# Redesigning a Two-Helix Interface on a NifU-Family Iron-Sulfur Cluster Assembly Protein

The target is a SUF system NifU family Fe-S cluster assembly protein from Bacteria candidate phyla.

Target sequence: MMDIYREELMDHFKNPRNYKKLPTPTKSVHESNPLCGDMIDLEVLVENGVIKDIGFSGAGCAISIASASILTEKVKGMRVKDAKKITKMEVAQSVNPDLTISRVKCATLSLSALHKALV

Starting binder sequence, the first template: DDDLDAFLSRRELRILRRAIADFYLFIREFGGDADDDERRDILRSYIRRFIRFFRRRRREEDQ

Backbone model:
């Protein structure tokens, strides 16, 4: 069975987009999941209310890495006010519509980091 | 400097062990028809990235 979410998810894990440090970030944040210890570092470059560039790195489960790849690709170029409206459930569903609750927490670590960086 | 500190902290090792266990569940569910050699290569790359993340964090704290 060919599941487009599975193929894209695997690719985002193997080849995470925006897995980098920014040279001149507007904000750099660290976030972690205290339950499992997953960690992400995330940086944004914001100009004129727009996310001009974004980068992350992390030490976490495969879902958290793949989710950060998907999220950072989605929000690059987005207005800050629109990025602030992204919900945890939207992020979890972009990874896979059938995630367990524990995997939802892994999948949403990147969003927690993003919202912290946009404050 | 060659930062071949082979010893991760107890906390870092716990996180890595959990990440490896989660990797096997992830590849079973999402890895498609990848053979054992491909799965090993993916895992090796993942572990290398994981270790490099902790080493960079350590350097940044020391500065």
């Amino acid at each position: 069975m060919m599941d487009i979410y599975r193929e894209e998810l695997m690719d985002h894990f193997k080849n995470p987009r925006n897995y980098k440090k920014l040279p001149t970030p507007t904000k750099s944040v660290h976030e972690s999941n205290p339950l499992c210890g997953d960690m992400i570092d995330l940086e944004v470059l914001v100009e004129n209310g727009v996310i001009k560039d974004i980068g992350f790195s992390g030490a976490g489960c495969a879902i958290s890495i793949a989710s950060a790849s998907i999220l950072t690709e989605k929000v690059k170029g987005m207005r800050v006010k629109d990025a602030k409206k992204i919900t945890k459930m939207e992020v979890a569903q972009s990874v896979n519509p059938d995630l367990t609750i524990s995997r939802v927490k892994c999948a949403t670590l990147s969003l927690s980091a993003l919202h912290k960086a946009l404050v | 400097d060659d930062d071949l500190d082979a010893f991760l902290s107890r906390r870092e090792l716990r996180i890595l062990r959990r990440a490896i266990a989660d990797f096997y569940l992830f590849i079973r569910e999402f890895g498609g028809d990848a053979d054992d050699d491909e799965r090993r290569d993916i895992l090796r790359s993942y572990i290398r990235r994981f270790i490099r993340f902790f080493r960079r964090r350590r350097r940044e704290e020391d500065q």

The structures and effects described here were all computed by structure prediction, not measured, and no experiment has confirmed them.

## Phe30 to Tyr with Phe50 to Ile

It is the pair Phe30 to Tyr, in the binder's helix 2, and Phe50 to Ile, in its helix 3, whose consequences for binding are reported first: predicted binding improved. Phe30 had packed on target Arg6 and Leu9. Tyr30 kept both contacts and added a hydrogen bond to target Asn96. Ile50 still packed on target Ala59, as Phe50 had, with a smaller side chain. The new hydroxyl probably suited the polar asparagine at the edge of a greasy patch, but the two substitutions were made together and the gain cannot be divided between them. Both were carried into the template.

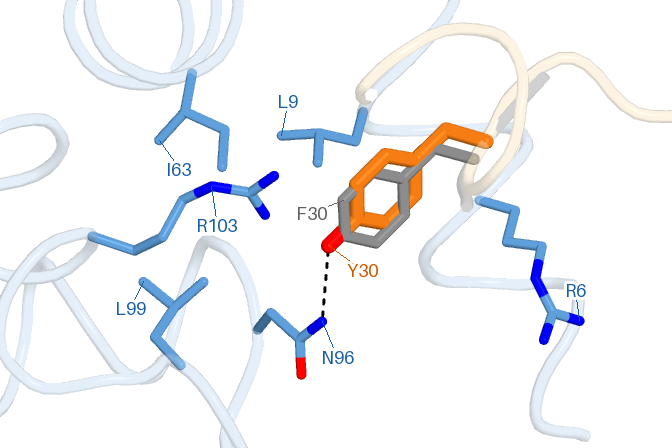
Phe30 to Tyr on the binder, with the old side chain in gray, the new one in orange and target residues Arg6, Leu9, Ile63, Asn96, Leu99 and Arg103 in blue. The close-ups each come from a single predicted structure, whose polar contacts are dashed; only those that persist from model to model count as bonds in the text.

## Ile42 to Met with Phe53 to Leu

Taken together, Ile42 to Met and Phe53 to Leu, both in helix 3, gave a variant expected to bind the target less tightly than the template. Phe53 had lain across target Met39, Asp41, Ser57, Gly58 and Ala59. Leu53 reached only Met39, Gly58 and Ala59. Met42 kept its contacts with target Met10 and Lys14 but lost Phe13. A few new contacts appeared elsewhere, including binder Tyr46 on target Ile65, without rescuing the prediction. The likeliest reason is that leucine is too small to cover the surface that the phenylalanine ring had covered, though the change at position 42 may have contributed. The template stayed as it was.

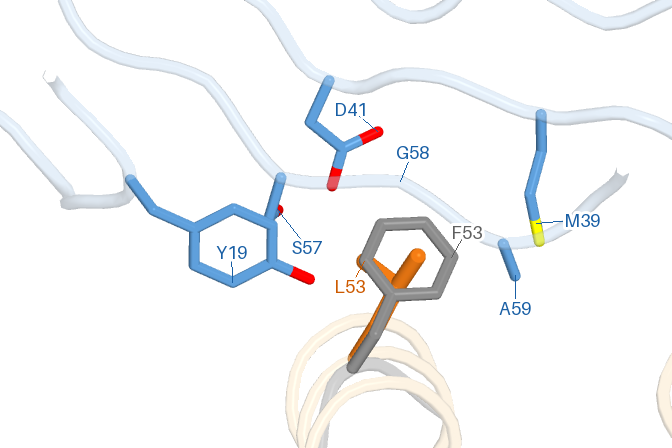
Phe53 to Leu on the binder, with target residues Tyr19, Met39, Asp41, Ser57, Gly58 and Ala59.

## Ile27 to Met with Glu60 to Asp

Ile27 to Met, in helix 2, and Glu60 to Asp, near the end of helix 3, together had no clear effect on predicted binding. Met27 packed on target Met10 just as Ile27 had. Asp60 kept the salt bridge that Glu60 had made with target Lys21. Binder Arg56 lost a hydrogen bond to target Ser57, but the prediction barely registered it. Both substitutions preserved the character of the original residue, one greasy and one acidic, which probably explains the even result. Neither was carried forward.

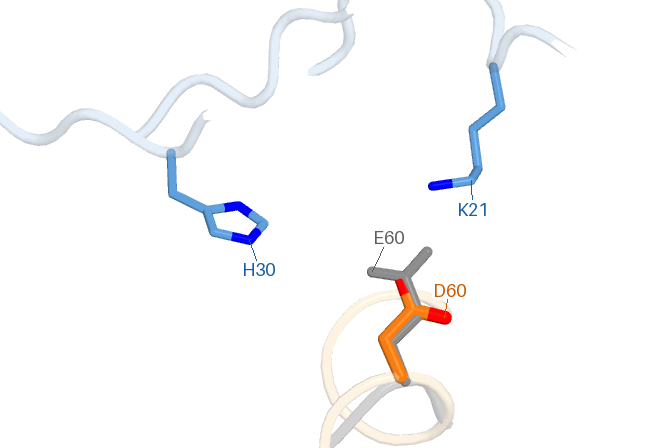
Glu60 to Asp on the binder, with target residues Lys21 and His30.

## Ile51 to Ser

It seems that the Ile51 to Ser variant would bind the target far less strongly than the template, according to the prediction. Ile51 sits in helix 3 and made no steady contact with the target. The variant was not predicted in any dependable position on the target, so its contacts cannot be read. Since no target contact was there to lose, the harm probably arose inside the binder: a greasy residue facing away from the target often helps hold helices together, and serine is small and polar. The template kept Ile51.

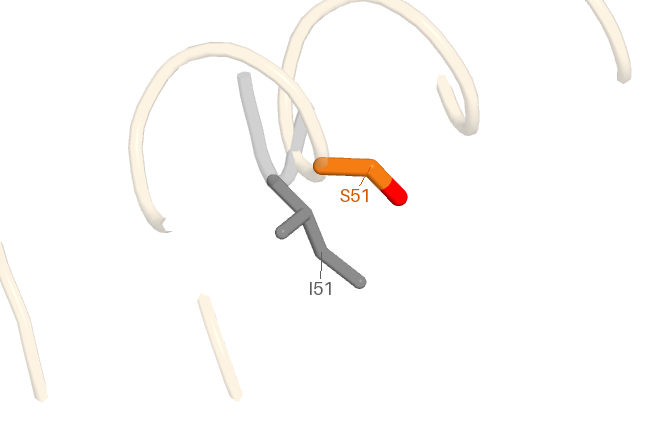
Ile51 to Ser, with the variant laid onto the earlier design's pose; no target residue lies close enough to be drawn.

## Ile15 to Trp, Phe26 to Gly and Tyr30 to Phe

Ile15 to Trp, Phe26 to Gly and Tyr30 to Phe, all in helix 2 within the binding region of the binder, strongly disfavored binding to the target in the prediction. Trp15 gained ground: where Ile15 had packed on target Ala59, it touched Gly37, Asp38, Met39, Ala59 and Gly60 and made a hydrogen bond to the backbone of Gly37. Gly26, however, gave up everything Phe26 had held, namely Leu9, Met10, Phe13, Ala62 and Ile63. Phe30 lost the hydrogen bond to Asn96. The emptied greasy pocket is the most probable cause, since glycine has no side chain to fill it, but the three changes were not separated. None was kept.

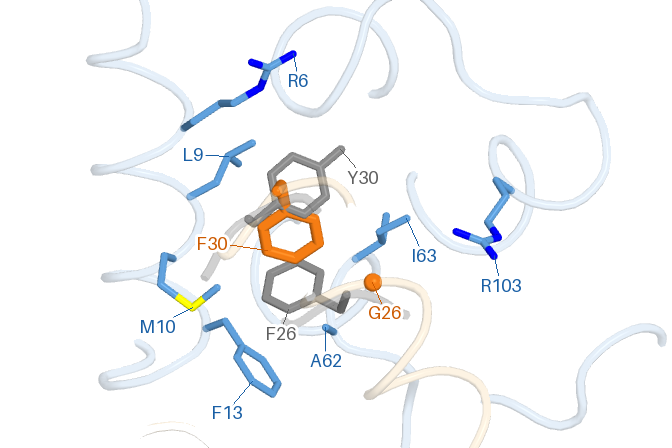
Tyr30 to Phe and Phe26 to Gly on the binder, with target residues Arg6, Leu9, Met10, Phe13, Ala62, Ile63 and Arg103.

## Ile27 to Met, Phe53 to Tyr and Glu61 to Ala

It is the trio of Ile27 to Met, in helix 2, with Phe53 to Tyr and Glu61 to Ala, in helix 3, whose consequences are reported here: predicted binding improved. Tyr53 held all five of Phe53's packing partners (Met39, Asp41, Ser57, Gly58 and Ala59) and added a hydrogen bond to target Asp41. Met27 packed on Met10 as before, and residue 61 made no steady target contact either way. Binder Arg57 also gained a hydrogen bond to target His30. Tyrosine plausibly helped by keeping the aromatic ring and offering a polar group to an acid, although the trio was tested only as a set. All three entered the template.

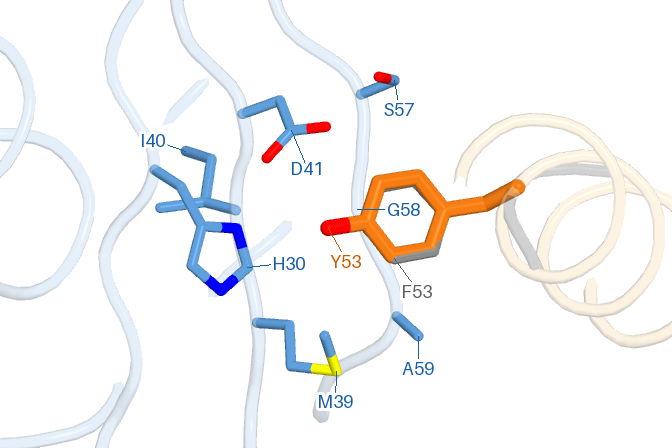
Phe53 to Tyr on the binder, with target residues His30, Met39, Ile40, Asp41, Ser57, Gly58 and Ala59.

## Glu12 to Gln

Taken alone, the Glu12 to Gln variant was predicted to bind the target about as tightly as the template. Position 12 lies in helix 2 and made no steady target contact before or after the change. The substitution removed a negative charge while keeping nearly the same size. With no partner on the target, that charge probably had little to do at the interface. Binder Arg49 lost a hydrogen bond to the backbone of target Lys14, with no visible cost. The template kept Glu12.

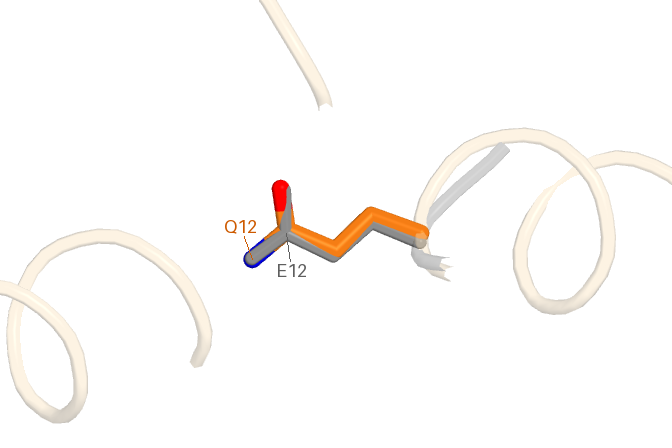
Glu12 to Gln on the binder; no target residue lies close enough to be drawn.

## Leu25 to Asp

Leu25 to Asp had no clear effect on predicted binding. Leu25, in helix 2, only grazed target Arg103, and Asp25 did the same. An acid near an arginine might be expected to form a salt bridge, but none was predicted. The side chain probably sat too far out on the rim for either its greasiness or its charge to matter much. The template kept Leu25.

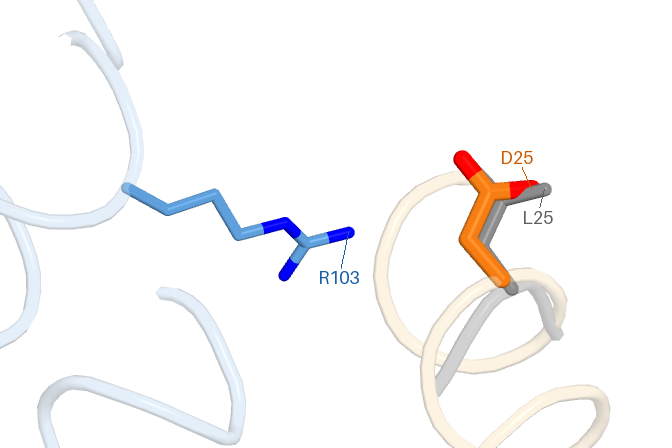
Leu25 to Asp on the binder, with target residue Arg103.

## Phe26 to Lys, Ile50 to Ser and Phe54 to Ser

It seems that the variant carrying Phe26 to Lys, in helix 2, with Ile50 to Ser and Phe54 to Ser, in helix 3, would bind the target far less strongly than the template. Phe26 had packed on target Leu9, Met10, Phe13, Ala62 and Ile63. Lys26 kept only Ile63 and brought its positive charge close to target Arg103. Ser50 merely brushed Gly58 and Ala59, and Ser54 lost its hold on Ala59 altogether. Trading three greasy side chains for polar ones probably stripped the interface of much of its buried surface, though the share of each is unknown. The template was unchanged.

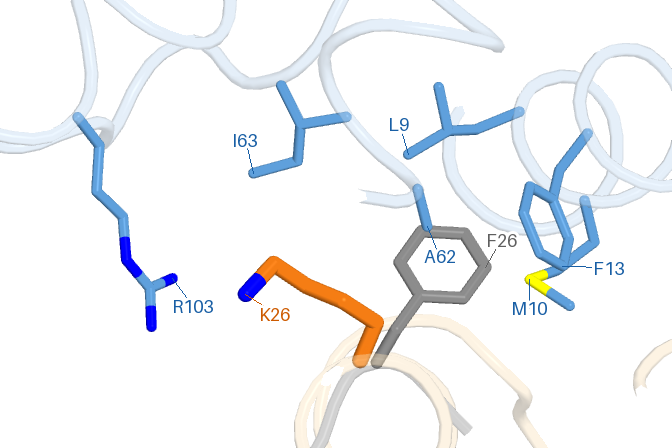
Phe26 to Lys on the binder, with target residues Leu9, Met10, Phe13, Ala62, Ile63 and Arg103.

## Asp2 to Leu, Ser9 to Thr and Asp33 to Gly

Asp2 to Leu, in helix 1, with Ser9 to Thr and Asp33 to Gly, in loops, had a neutral influence on predicted binding to the target. None of the three positions made a steady target contact, before or after. That absence is probably reason enough for the even result, although opposing small effects within the set cannot be excluded. The template kept the original residues.

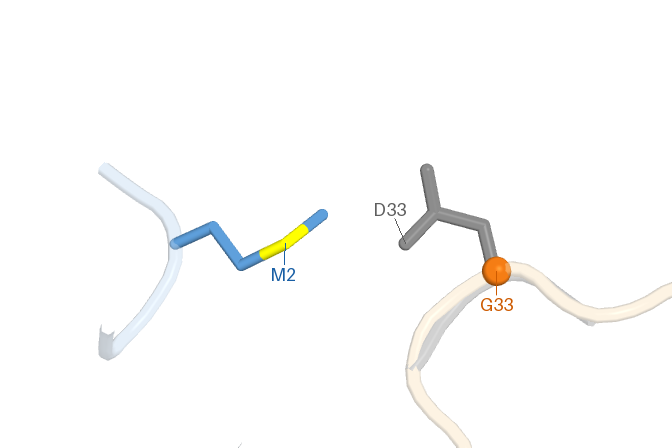
Asp33 to Gly on the binder, with target residue Met2.

## Ala19 to Leu

It is Ala19 to Leu, in helix 2, whose consequences for binding are reported here: predicted binding improved. Ala19 had only skimmed target Gly60. Leu19 packed on Ala59, Gly60 and Cys61. Nearby, binder Arg18 gained a salt bridge with target Asp38, and binder Phe54 regained contact with Met39. This substitution stood alone, so the gain belongs to it. The larger greasy side chain probably filled space that alanine had left open beside small target residues. Leu19 joined the template.

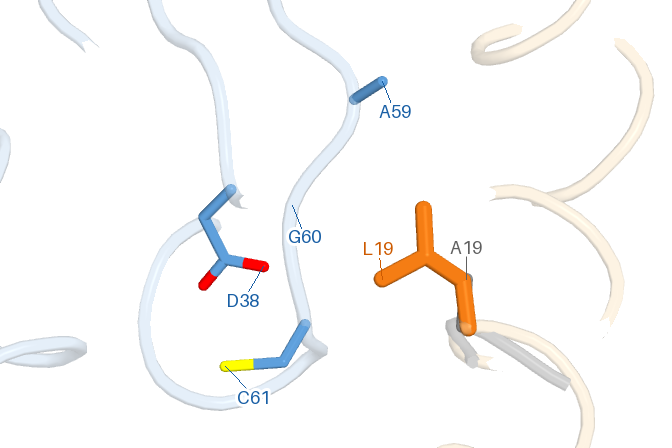
Ala19 to Leu on the binder, with target residues Asp38, Ala59, Gly60 and Cys61.

## Glu29 to Ser

Taken alone, the Glu29 to Ser variant was expected to bind the target about as tightly as the template. Glu29, in helix 2, had made a salt bridge with target Arg103, and its backbone had made a hydrogen bond to Arg6. Ser29 lost both and only skimmed Arg6. A charged pair can look important and still contribute little, perhaps because water competes for both partners. The template kept Glu29.

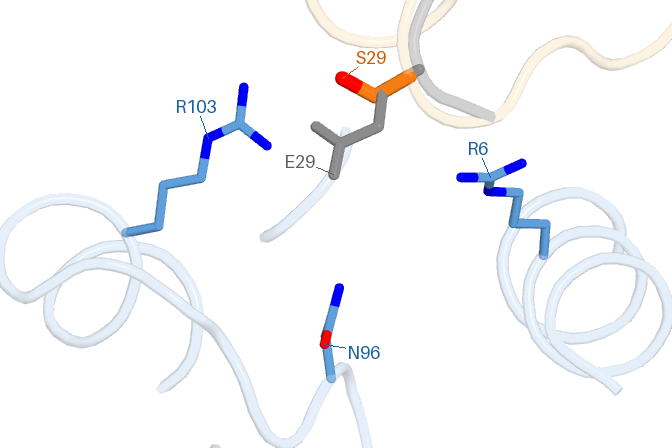
Glu29 to Ser on the binder, with target residues Arg6, Asn96 and Arg103.

## Phe54 to Tyr

Phe54 to Tyr had no clear effect on predicted binding. Phe54, in helix 3, had packed on target Met39 and Ala59. Tyr54 kept Ala59 but lost Met39, and its hydroxyl found no partner on the target. The ring itself was preserved, which probably accounts for the tolerance. The template kept Phe54.

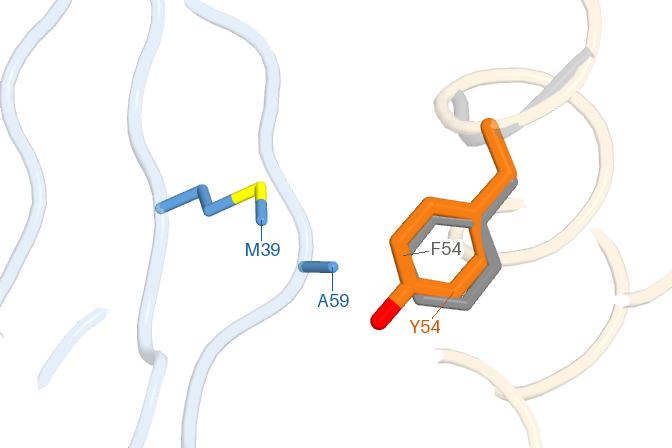
Phe54 to Tyr on the binder, with target residues Met39 and Ala59.

## Arg49 to Met with Tyr53 to His

It seems that the variant with Arg49 to Met and Tyr53 to His, both in helix 3, would bind the target less strongly than the template. Arg49 had packed on target Pro16 and Tyr19 and made a hydrogen bond to the backbone of Phe13. Met49 kept Tyr19, gained Ile65 and lost the rest. His53 held only Gly58 and Ala59, giving up Met39, Ser57 and both its contacts with Asp41. Binder Arg56 also lost its salt bridge with Asp41. The smaller ring at position 53 probably covered too little, but the loss at position 49 may matter as well. Neither change was kept.

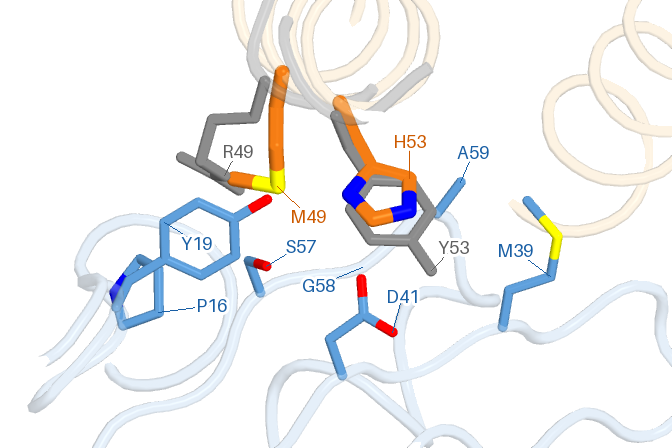
Tyr53 to His and Arg49 to Met on the binder, with target residues Pro16, Tyr19, Met39, Asp41, Ser57, Gly58 and Ala59.

## Leu19 to Tyr with Glu29 to Tyr

Leu19 to Tyr and Glu29 to Tyr, both in helix 2 within the binding region of the binder, disfavored binding to the target in the prediction. On contacts alone, Tyr19 looked attractive: it kept Ala59, Gly60 and Cys61 and added hydrogen bonds to Asp38 and to the backbone of Ala59. Tyr29 lost the salt bridge with Arg103, a loss that serine at the same position had tolerated. The contacts do not explain the decline, and the pair leaves open which tyrosine was responsible. The template kept Leu19 and Glu29.

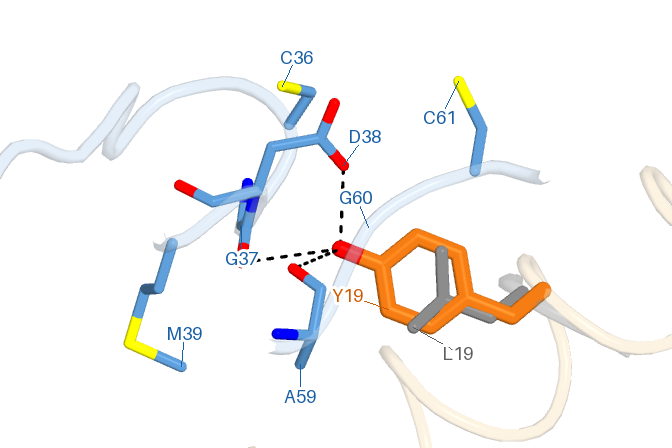
Leu19 to Tyr on the binder, with target residues Cys36, Gly37, Asp38, Met39, Ala59, Gly60 and Cys61.

## Arg57 to Asp

It is Arg57 to Asp, in helix 3, whose consequences for binding are reported here: predicted binding worsened. Arg57 had packed on target His30, made a hydrogen bond to it and formed a salt bridge with target Asp41. Asp57 lost all of these and placed its negative charge near that of Asp41. Repulsion in place of attraction is the likely reason, and here no second substitution clouds the reading. The template kept Arg57.

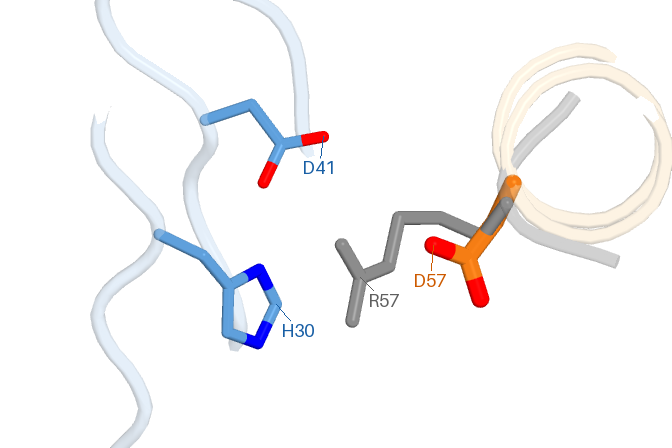
Arg57 to Asp on the binder, with target residues His30 and Asp41.

## Tyr30 to Phe

Taken alone, the Tyr30 to Phe variant was predicted to bind the target about as tightly as the template. Tyr30, in helix 2, had packed on target Arg6, Leu9 and Ile63 and made a hydrogen bond to Asn96. Phe30 kept Arg6 and Leu9 but lost the other two. The aromatic ring probably does most of the work here, with the hydroxyl a minor addition at best. The template kept Tyr30.

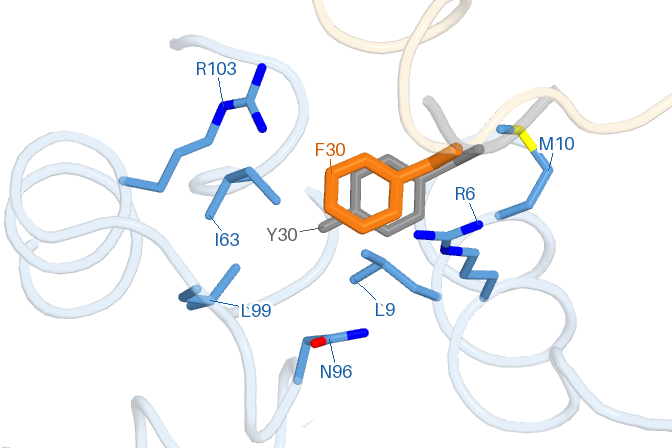
Tyr30 to Phe on the binder, with target residues Arg6, Leu9, Met10, Ile63, Asn96, Leu99 and Arg103.

## Met27 to Ile with Ile50 to Trp

Met27 to Ile, in helix 2, and Ile50 to Trp, in helix 3, together greatly weakened predicted binding. Ile27 still packed on target Met10. Trp50 packed on Ala59, which Ile50 had only skimmed in this template, yet binder Leu19 lost its own contact with Ala59 and binder Tyr30 lost Ile63. Tryptophan was probably too bulky for its place and disturbed its neighbors, though the pair was not separated. The template was left unchanged.

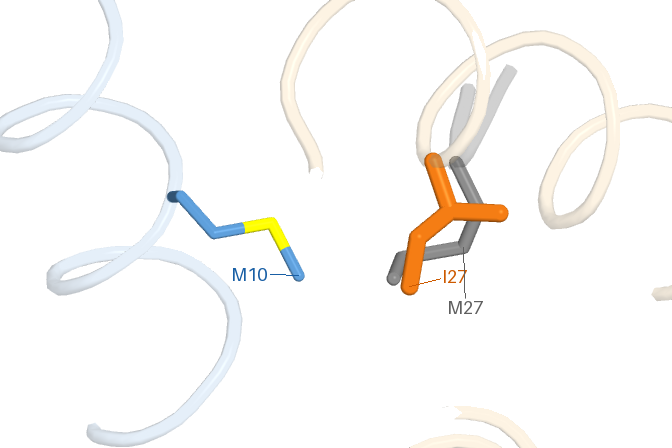
Met27 to Ile on the binder, with target residue Met10.

## The final design

The best design overall was the template completed by Ala19 to Leu. It also carries Ile27 to Met, Phe30 to Tyr, Phe50 to Ile, Phe53 to Tyr and Glu61 to Ala, and its predicted binding is far better than that of the starting design.

Final binder sequence: DDDLDAFLSRRELRILRRLIADFYLFMREYGGDADDDERRDILRSYIRRIIRYFRRRRREADQ

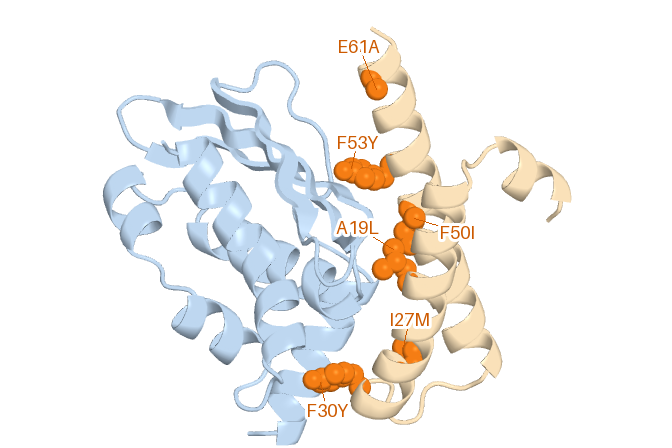
The whole final complex, with the target in pale blue, the binder in pale orange and the side chains that differ from the start as orange spheres.

## What this target wants from a binder

The predictions favor a greasy core flanked by well-placed charges. At the center of helix 3, position 53 wants a broad aromatic side chain over Met39, Asp41, Ser57, Gly58 and Ala59. Tyrosine was part of a gain, while leucine and histidine each appeared in a losing pair. In helix 2, Phe26 fills the pocket formed by Leu9, Met10, Phe13, Ala62 and Ile63. Glycine and lysine there both accompanied large losses, always alongside other changes.

Size matters beside Ala59. Leucine at position 19 improved the prediction on its own. Isoleucine at position 50 was part of a gain, whereas serine and tryptophan there belonged to sets that fared far worse. Position 51 wants to stay greasy even though it does not touch the target.

Near Asp41, the predictions favor a positive charge: Arg57 earned its place, and an acid there should be avoided. Elsewhere there is more freedom. Position 30 accepted phenylalanine or tyrosine, position 54 accepted either ring, and position 29 tolerated serine despite losing a salt bridge. Positions 12 and 25 took their single changes without clear cost. A new contact, then, is a reason to test a substitution, not proof that it will help.